# Shaping a nanobody against an SMI1-KNR4 protein

The starting design is a 113-residue nanobody that meets its target, an SMI1-KNR4 cell-wall protein from Burkholderiales, with all three CDR loops and part of its framework.

The target, possibly one domain of the full protein: MYDDLLPLKTPEKLLGNLKPVDAADLRRKHADLPDDYVSFLSRIGAGTIGRSQYSLYTGLVEPGFVYGDVPPQLAGVLLFGDDFQGFNAGFRTKTWEVVEIDPLDRRVHVAAPSFEAFIRNTIKNLL

The starting nanobody: DVQLVESGGGLVQPGGSLRLSCAASESISRIYFMAWYRQGPGEQRELVAVIALRGNANYADSVKGRFTISRDNAKNMVYLLMSNLRPEDTAVYYCNRLYAIPWGQGTQVTVSS

Backbone model:
Amino acid sequence: MYDDLLPLKTPEKLLGNLKPVDAADLRRKHADLPDDYVSFLSRIGAGTIGRSQYSLYTGLVEPGFVYGDVPPQLAGVLLFGDDFQGFNAGFRTKTWEVVEIDPLDRRVHVAAPSFEAFIRNTIKNLL
Amino acid sequence: DVQLVESGGGLVQPGGSLRLSCAASESISRIYFMAWYRQGPGEQRELVAVIALRGNANYADSVKGRFTISRDNAKNMVYLLMSNLRPEDTAVYYCNRLYAIPWGQGTQVTVSS
């Protein structure tokens, strides 16, 4: 999975600053993580995509650390990254679909059916 | 590679205070979220506090009302002011970007009577 992205991991390429994360450490914190998310972090890595174009975290963040009080629409959401401008993306943990959160009104919308779909679209749009 | 040097740890009695400092080797003014973490003996590293670029901060429930995170972007510094310390706050404290690698060496905080 993701072998086609390895050419982008060379220095000065879009994914060149990503550093692999231990899959066992990720699953220790959340045993039910989607395989496509774990595979990306372990094979491609986490960190900064491009020149401060996307920040992919080494794990999942509880929304309370970003928003303080957690409104009902963020219940069961865990965050995996941001766009360096405060727009977070994360998982709705009931379905593991990817959502994005509007920082102005905290409106949540489905951005992709999976992490792979989300991250490949993000990479495509940055090429 | 951003180097992060934590300092300010030490031995303190319960109820005491400490101020931790984090010096970054490069500018933090483009980094939206900075954070403090801690790792107790035999435990996993846990997120303690997060501060956004413009200063809004959020905390783990276990430290709310006792800890204050701040950042000085001009000086490339992040701070953690810890008040009313308890023995369970004993840990190595680390600063970093929100969920990023690599880690600095951390600074030991020990709270004991």

Numbering is sequential along each chain and follows no antibody scheme. All structures and effects on binding described here are computed, not measured.

In CDR3, binder Leu98 and Tyr99 lie against target Tyr57 and Val61, and Tyr99 forms a backbone hydrogen bond with target Thr58. In CDR1, binder Tyr32 covers target Phe84 through Gly86, while Phe33 meets target Val66 and Asp82. Binder Leu47, Val50, Asn58 and Ala60 gather around target Phe65, and binder Asp1 makes a salt bridge with target Lys19.

Each variant is built on the best design so far, called the working design, and compared with it.

## CDR3 and the CDR2 face

Problem: Binder Pro102, in CDR3, grazes target Lys19. What does Pro102→Glu do?

Solution: The change is predicted to be damaging, and proline stays. No reliable pose emerges. Glutamate could in principle pair with lysine, but proline's restraint on the loop may matter more.

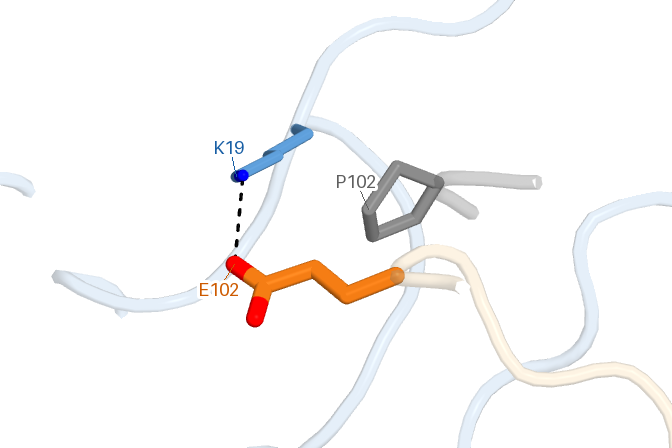
Pro102→Glu beside target Lys19, with the old side chain gray, the new one orange and the target blue. Here and below, any dashes link polar atoms that lie close in one sampled model; the text follows the consensus of the predictions, so the two can differ.

Problem: Binder Asn56, in CDR2, brushes target Val66. How does the longer amide of Asn56→Gln fare?

Solution: It is predicted to be tolerated, with no real gain, and is not adopted. Gln56 lightly touches target Tyr67 and Arg106. Elsewhere, binder Arg97 gains contact with target Phe84, while binder Asn58 and Leu98 lose target Phe65 and Val61, respectively. Position 56 seems peripheral.

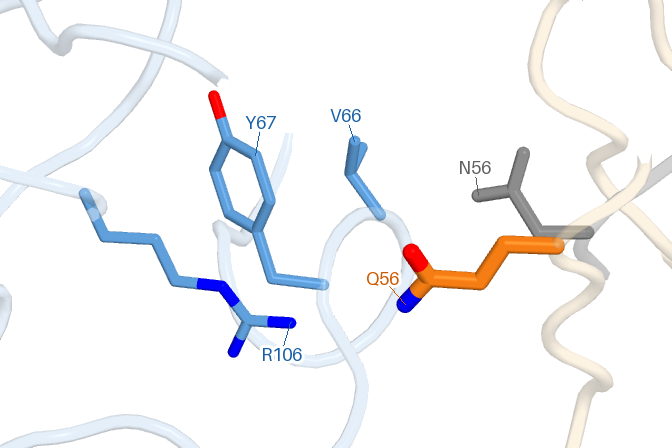
Asn56→Gln with target Val66, Tyr67 and Arg106.

Problem: Binder Leu98 rests on target Tyr57 and Val61. What happens with Leu98→Phe?

Solution: This variant is predicted to be damaging, so leucine remains. Its placement on the target is uncertain. A larger, rigid ring may fit this hydrophobic spot less well than leucine does.

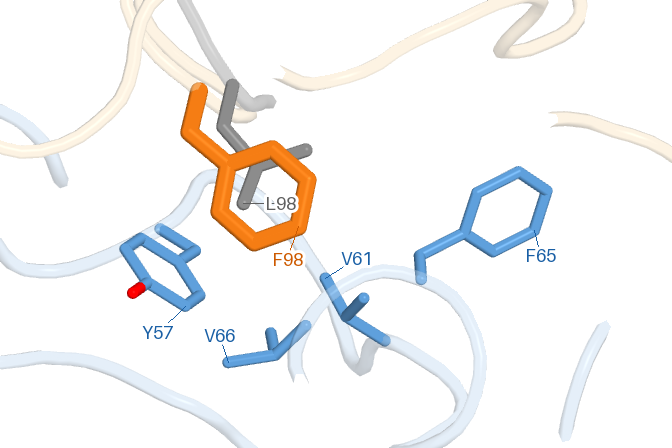
Leu98→Phe with target Tyr57, Val61, Phe65 and Val66.

Problem: Binder Asn58, in CDR2, leans on target Phe65 and hydrogen-bonds to the backbone of Phe65, Val66 and Gly68. What follows from Asn58→Met?

Solution: Methionine is predicted to be tolerated, a neutral result that is not carried forward. It holds no steady target contact, and the nanobody sits differently. The tie therefore says little about what asparagine's bonds contribute to the original pose.

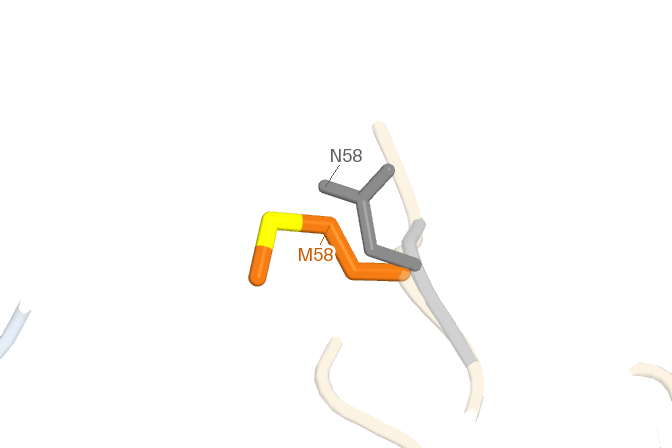
Asn58→Met, with the old binder laid onto the new pose and no target residue near enough to draw.

Problem: Binder Leu53, in CDR2, has no lasting target contact, and Pro102 skims target Lys19. How do Leu53→Ile and Pro102→Asp fare together?

Solution: The pair is predicted to be damaging and is dropped. No dependable pose results. This echoes the earlier acidic replacement of Pro102, though Ile53 may share the blame.

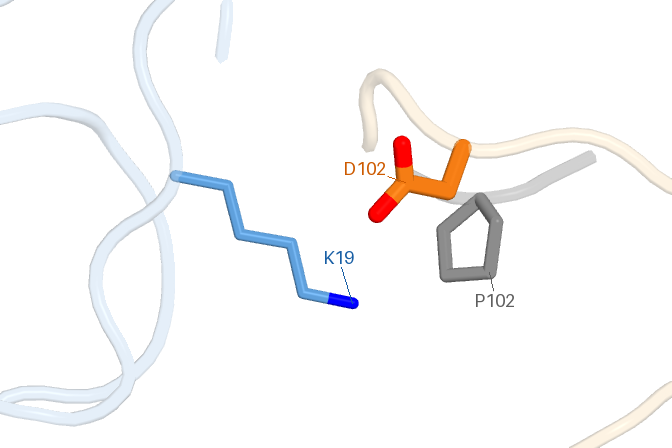
Pro102→Asp near target Lys19, with the variant laid onto the earlier pose.

Problem: Binder Arg30, in CDR1, just reaches target Ser52 and Phe84. Binder Tyr99 bonds to target Thr58 and covers Tyr57 and Gly59 through Val61. What do Arg30→Asn and Tyr99→Pro do?

Solution: Together they are predicted to be damaging, and neither is kept. The pose is unresolved. Proline lacks a backbone amide hydrogen and could upset the pairing with Thr58, but this variant cannot separate the two changes.

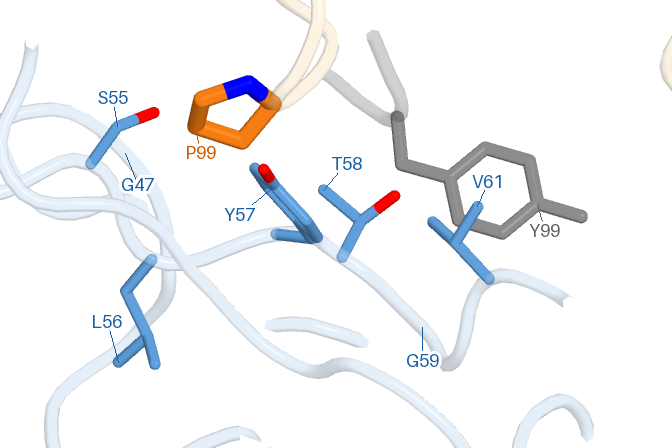
Tyr99→Pro, laid onto the earlier pose, near target Tyr57, Thr58, Gly59 and Val61.

Problem: Binder Val50, in CDR2, sits against target Phe65. What is the effect of Val50→Thr?

Solution: Threonine is predicted to be tolerated, about level with valine, which stays. Similar in shape, Thr50 keeps the packing and adds a hydrogen bond to the Phe65 backbone. Binder Asn58 loses its own bond there, so the exchange may simply cancel out.

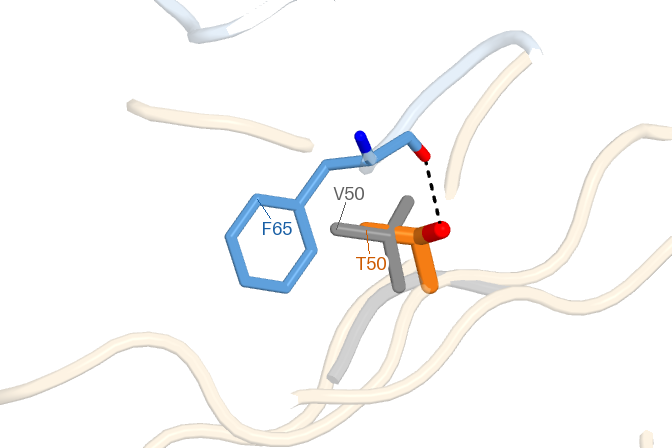
Val50→Thr beside target Phe65.

## CDR1 and the stretch around target Thr58

Problem: Binder Phe33 lies against target Val66 and Asp82. How does Phe33→Glu fare?

Solution: It is predicted to be advantageous, and Glu33 enters the working design. The contacts do not explain why, since the new negative charge sits close to that of Asp82. Binder Arg97 gains packing against target Phe84, but binder Asp1 loses its salt bridge and Leu98 loses target Val61.

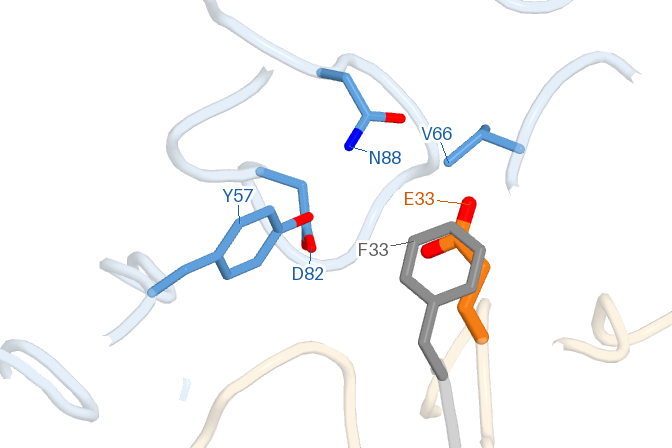
Phe33→Glu with target Tyr57, Val66, Asp82 and Asn88.

Problem: Binder Tyr99 now contacts target Tyr57 and Val61 and still bonds to Thr58. What does Tyr99→Pro do alone?

Solution: It is predicted to be strongly damaging and is discarded. The model finds no convincing placement. Proline's restricted backbone and missing amide hydrogen probably suit the pairing with Thr58 poorly.

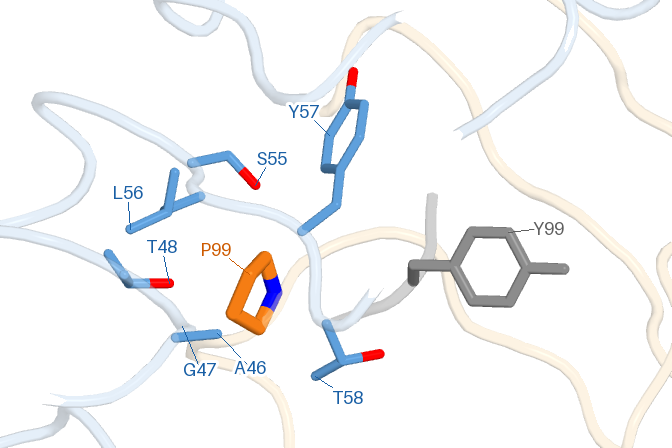
Tyr99→Pro, laid onto the earlier pose, near target Ala46 through Thr48 and Ser55 through Thr58.

Problem: Binder Tyr32 rests on target Gly86. What comes of Tyr32→Asn?

Solution: Tyrosine stays, because the change is predicted to be severely damaging. No trustworthy pose remains. Glycine leaves the target's backbone accessible, and a broad ring may cover it better than a short amide.

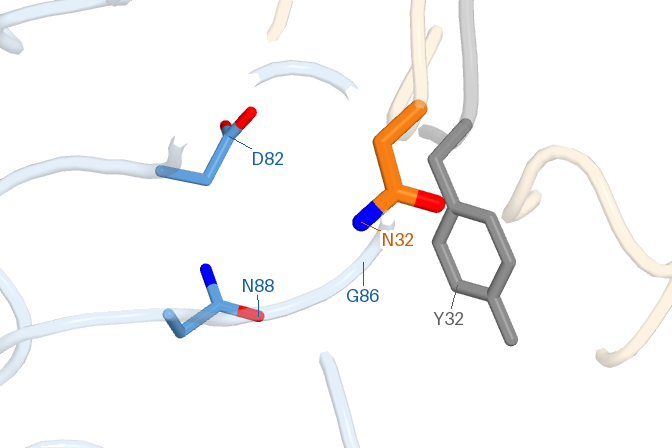
Tyr32→Asn with target Asp82, Gly86 and Asn88.

Problem: Binder Ala100, in CDR3, makes no consistent target contact. What about Ala100→Gly?

Solution: Removing this one methyl group is predicted to be strongly damaging, and the variant is set aside. Its pose is uncertain. Direct contacts offer no explanation, though alanine may help steady a loop that carries Tyr99.

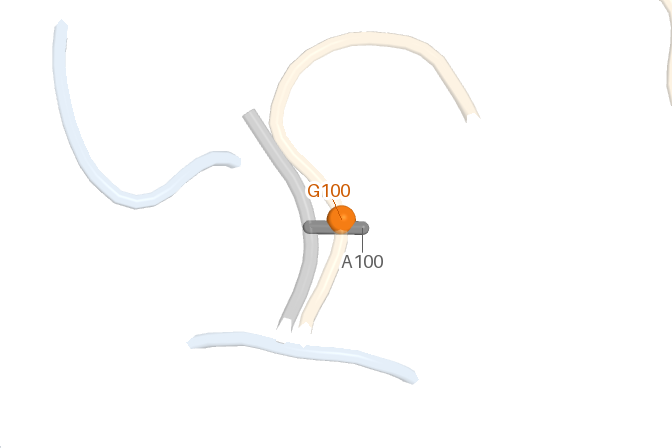
Ala100→Gly, with no target residue near enough to draw.

Problem: Binder Arg30 brushes target Phe84, and binder Val50 meets target Phe65. How do Arg30→Trp and Val50→Tyr fare?

Solution: The combination is predicted to be severely damaging and is not kept. The nanobody cannot be placed reliably. Tyrosine may crowd a site that accepts valine or threonine, but the tryptophan could equally be responsible.

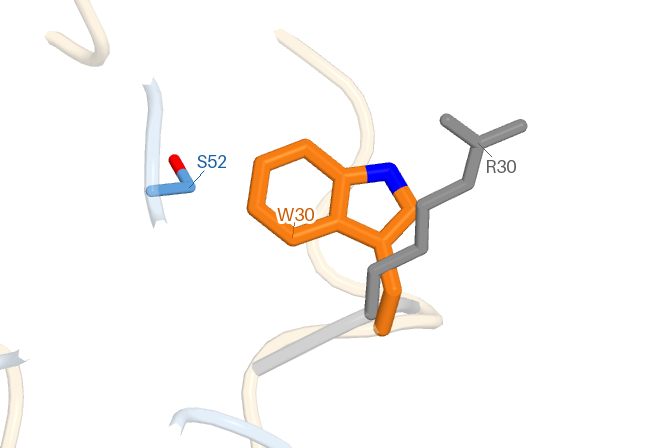
Arg30→Trp near target Ser52, with the variant laid onto the earlier pose.

Problem: Binder Tyr99 touches target Tyr57 and Val61 and bonds to Thr58, while Ala100 has no steady partner. What happens with Tyr99→Gly and Ala100→Gly together?

Solution: The pair is predicted to be advantageous, and both glycines join Glu33 in the working design. Gly99 keeps the backbone pairing with Thr58, Gly100 lightly touches that residue, and binder Leu98 regains target Val61. Since Gly100 fares badly beside tyrosine, its effect depends on its neighbor. Consecutive glycines may permit a bend that other residues resist.

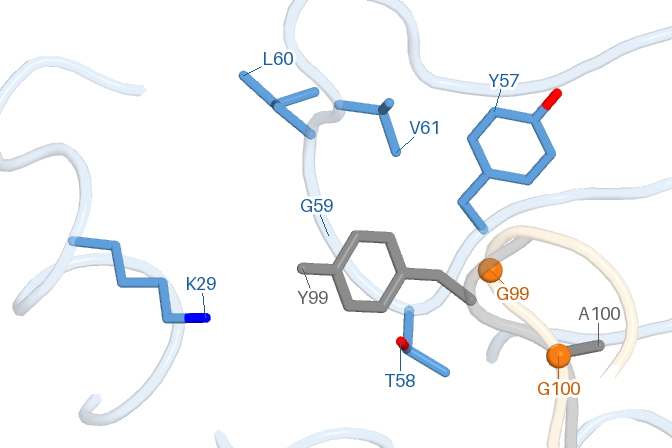
Tyr99→Gly and Ala100→Gly with target Lys29 and Tyr57 through Val61.

## The loops facing target Tyr57 and Asp82

Problem: Binder Glu33 lies near target Asp82, and binder Gly99 pairs with the backbone of target Thr58. What do Glu33→Met and Gly99→Val do?

Solution: They are predicted to be strongly damaging, leaving the working design unchanged. No clear pose emerges. Valine branches close to the backbone and may restrict the loop, although methionine's part is unknown.

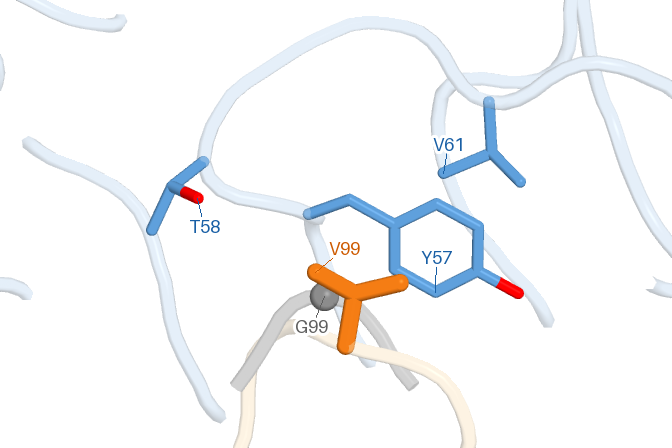
Gly99→Val with target Tyr57, Thr58 and Val61.

Problem: Binder Tyr32 now covers target Gln85 and Gly86. How does Tyr32→Ser fare?

Solution: Serine is predicted to be damaging and is not adopted. It makes only glancing contact with target Phe84 and Gly86. As with asparagine, a small polar side chain seems unable to replace the ring's surface.

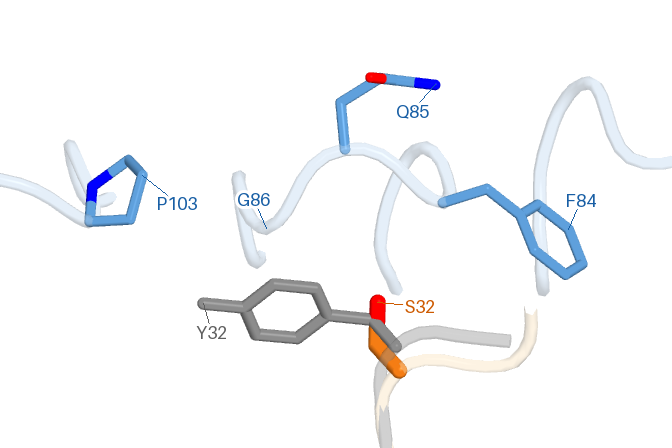
Tyr32→Ser with target Phe84, Gln85, Gly86 and Pro103.

Problem: Binder Gly99 bonds to target Thr58, and binder Ile101, also in CDR3, nestles against target Lys19, Ala46 and Thr58. What follows from Gly99→Arg with Ile101→Val?

Solution: This variant is predicted to be severely damaging and is dropped. Its position on the target is unclear. Arginine may hinder the loop's bend, valine may leave a packing gap, or both.

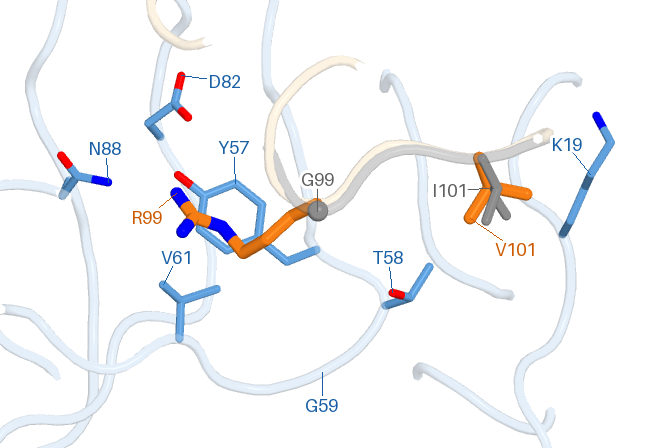
Gly99→Arg and Ile101→Val, laid onto the earlier pose, near target Lys19, Tyr57, Thr58 and Asp82.

Problem: Binder Glu33 faces the like charge of target Asp82, while Gly99 holds target Thr58 through its backbone. What about Glu33→Gln with Gly99→Leu?

Solution: The two are predicted to be damaging, so neither carries forward. Gln33 hydrogen-bonds to target Tyr57 and touches Val66. Leu99 keeps the Thr58 pairing and covers target Tyr57 and Gly59 through Val61. These added contacts do not explain the loss, which cannot be assigned to either change.

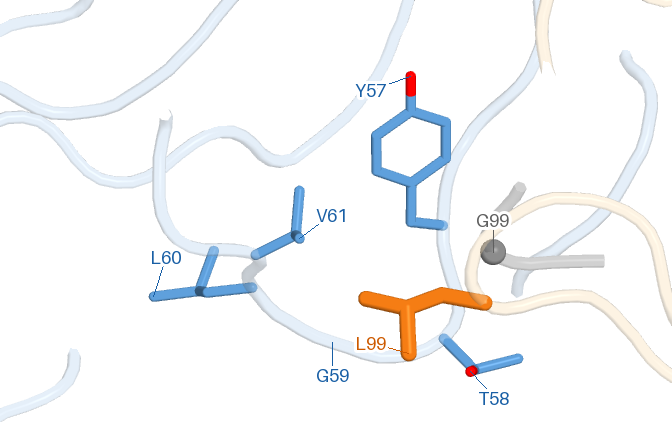
Gly99→Leu with target Tyr57 through Val61.

Problem: Binder Gly99 offers target Thr58 only its backbone. What does Gly99→Met do by itself?

Solution: The change is predicted to be strongly damaging, and glycine stays. Met99 preserves the pairing and adds contact with target Tyr57, Gly59 and Val61, so the cost probably lies elsewhere. Beside Gly100, this position may need a backbone shape that glycine adopts most easily.

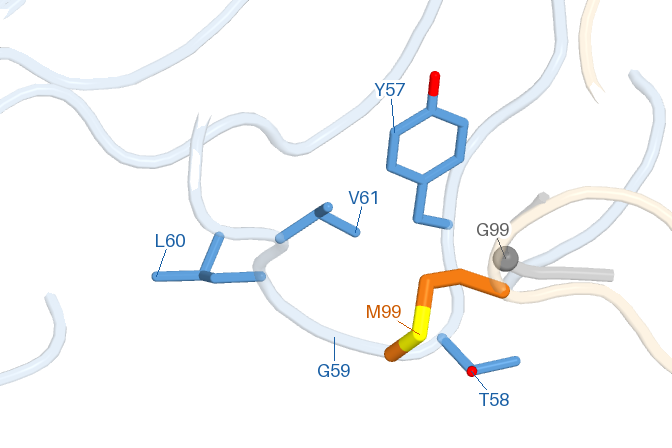
Gly99→Met with target Tyr57 through Val61.

Problem: Binder Glu33 still sits close to target Asp82. How does Glu33→Phe, a return to the starting residue, fare?

Solution: It is predicted to be strongly advantageous and enters the working design. Phe33 lies against target Val66 and Asp82, and binder Tyr32 regains target Phe84, while binder Arg97 loses a hydrogen bond to target Ser55. Replacing charge repulsion with packing plausibly helps. Yet glutamate is favored alongside Tyr99 and Ala100, so the ring's benefit appears to depend on CDR3.

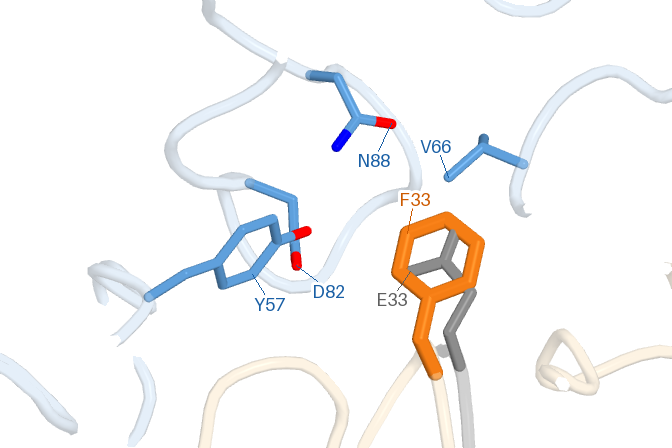
Glu33→Phe with target Tyr57, Val66, Asp82 and Asn88.

## The whole interface

That variant is the best overall. With Phe33 restored, it differs from the start only by Tyr99→Gly and Ala100→Gly. Together these are predicted to be strongly advantageous over the starting design, and the interface is modelled with confidence.

The final nanobody: DVQLVESGGGLVQPGGSLRLSCAASESISRIYFMAWYRQGPGEQRELVAVIALRGNANYADSVKGRFTISRDNAKNMVYLLMSNLRPEDTAVYYCNRLGGIPWGQGTQVTVSS

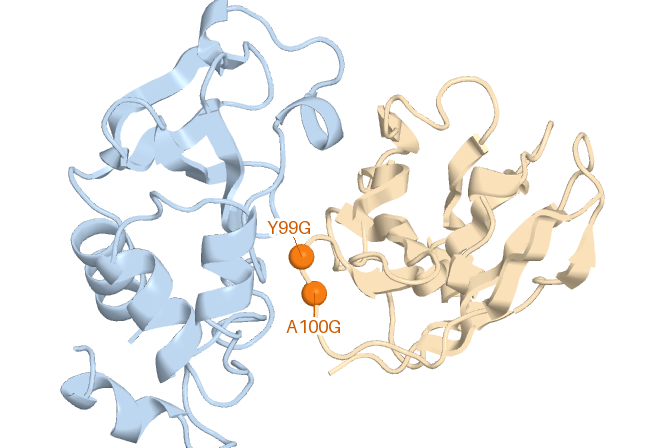
The final complex, with the target pale blue, the binder pale orange and the changed positions, Gly99 and Gly100, as orange spheres.

The predictions favor a CDR3 that pairs its backbone with target Thr58 through Gly99, with Gly100 beside it. Aliphatic side chains flank the glycines: binder Leu98 against target Tyr57 and Val61, and binder Ile101 and Pro102 against target Lys19, which also forms a salt bridge with binder Asp1.

With that loop in place, they favor aromatic rings in CDR1, with Tyr32 over target Phe84 through Gly86 and Phe33 against target Val66 and Asp82. Target Phe65 stays surrounded by binder Leu47, Val50, Asn58 and Ala60, with Asn58 bonding to the target backbone. A compact valine or threonine serves at position 50.

On the binder, the predictions argue against small polar residues at 32, phenylalanine at 98, proline at 99 and an acid at 102. They also disfavor Gly100 beside every residue tried at 99 other than glycine, even those that add contacts. Binder positions 33, 99 and 100 are best judged together, because a change at one can alter what is favored at another.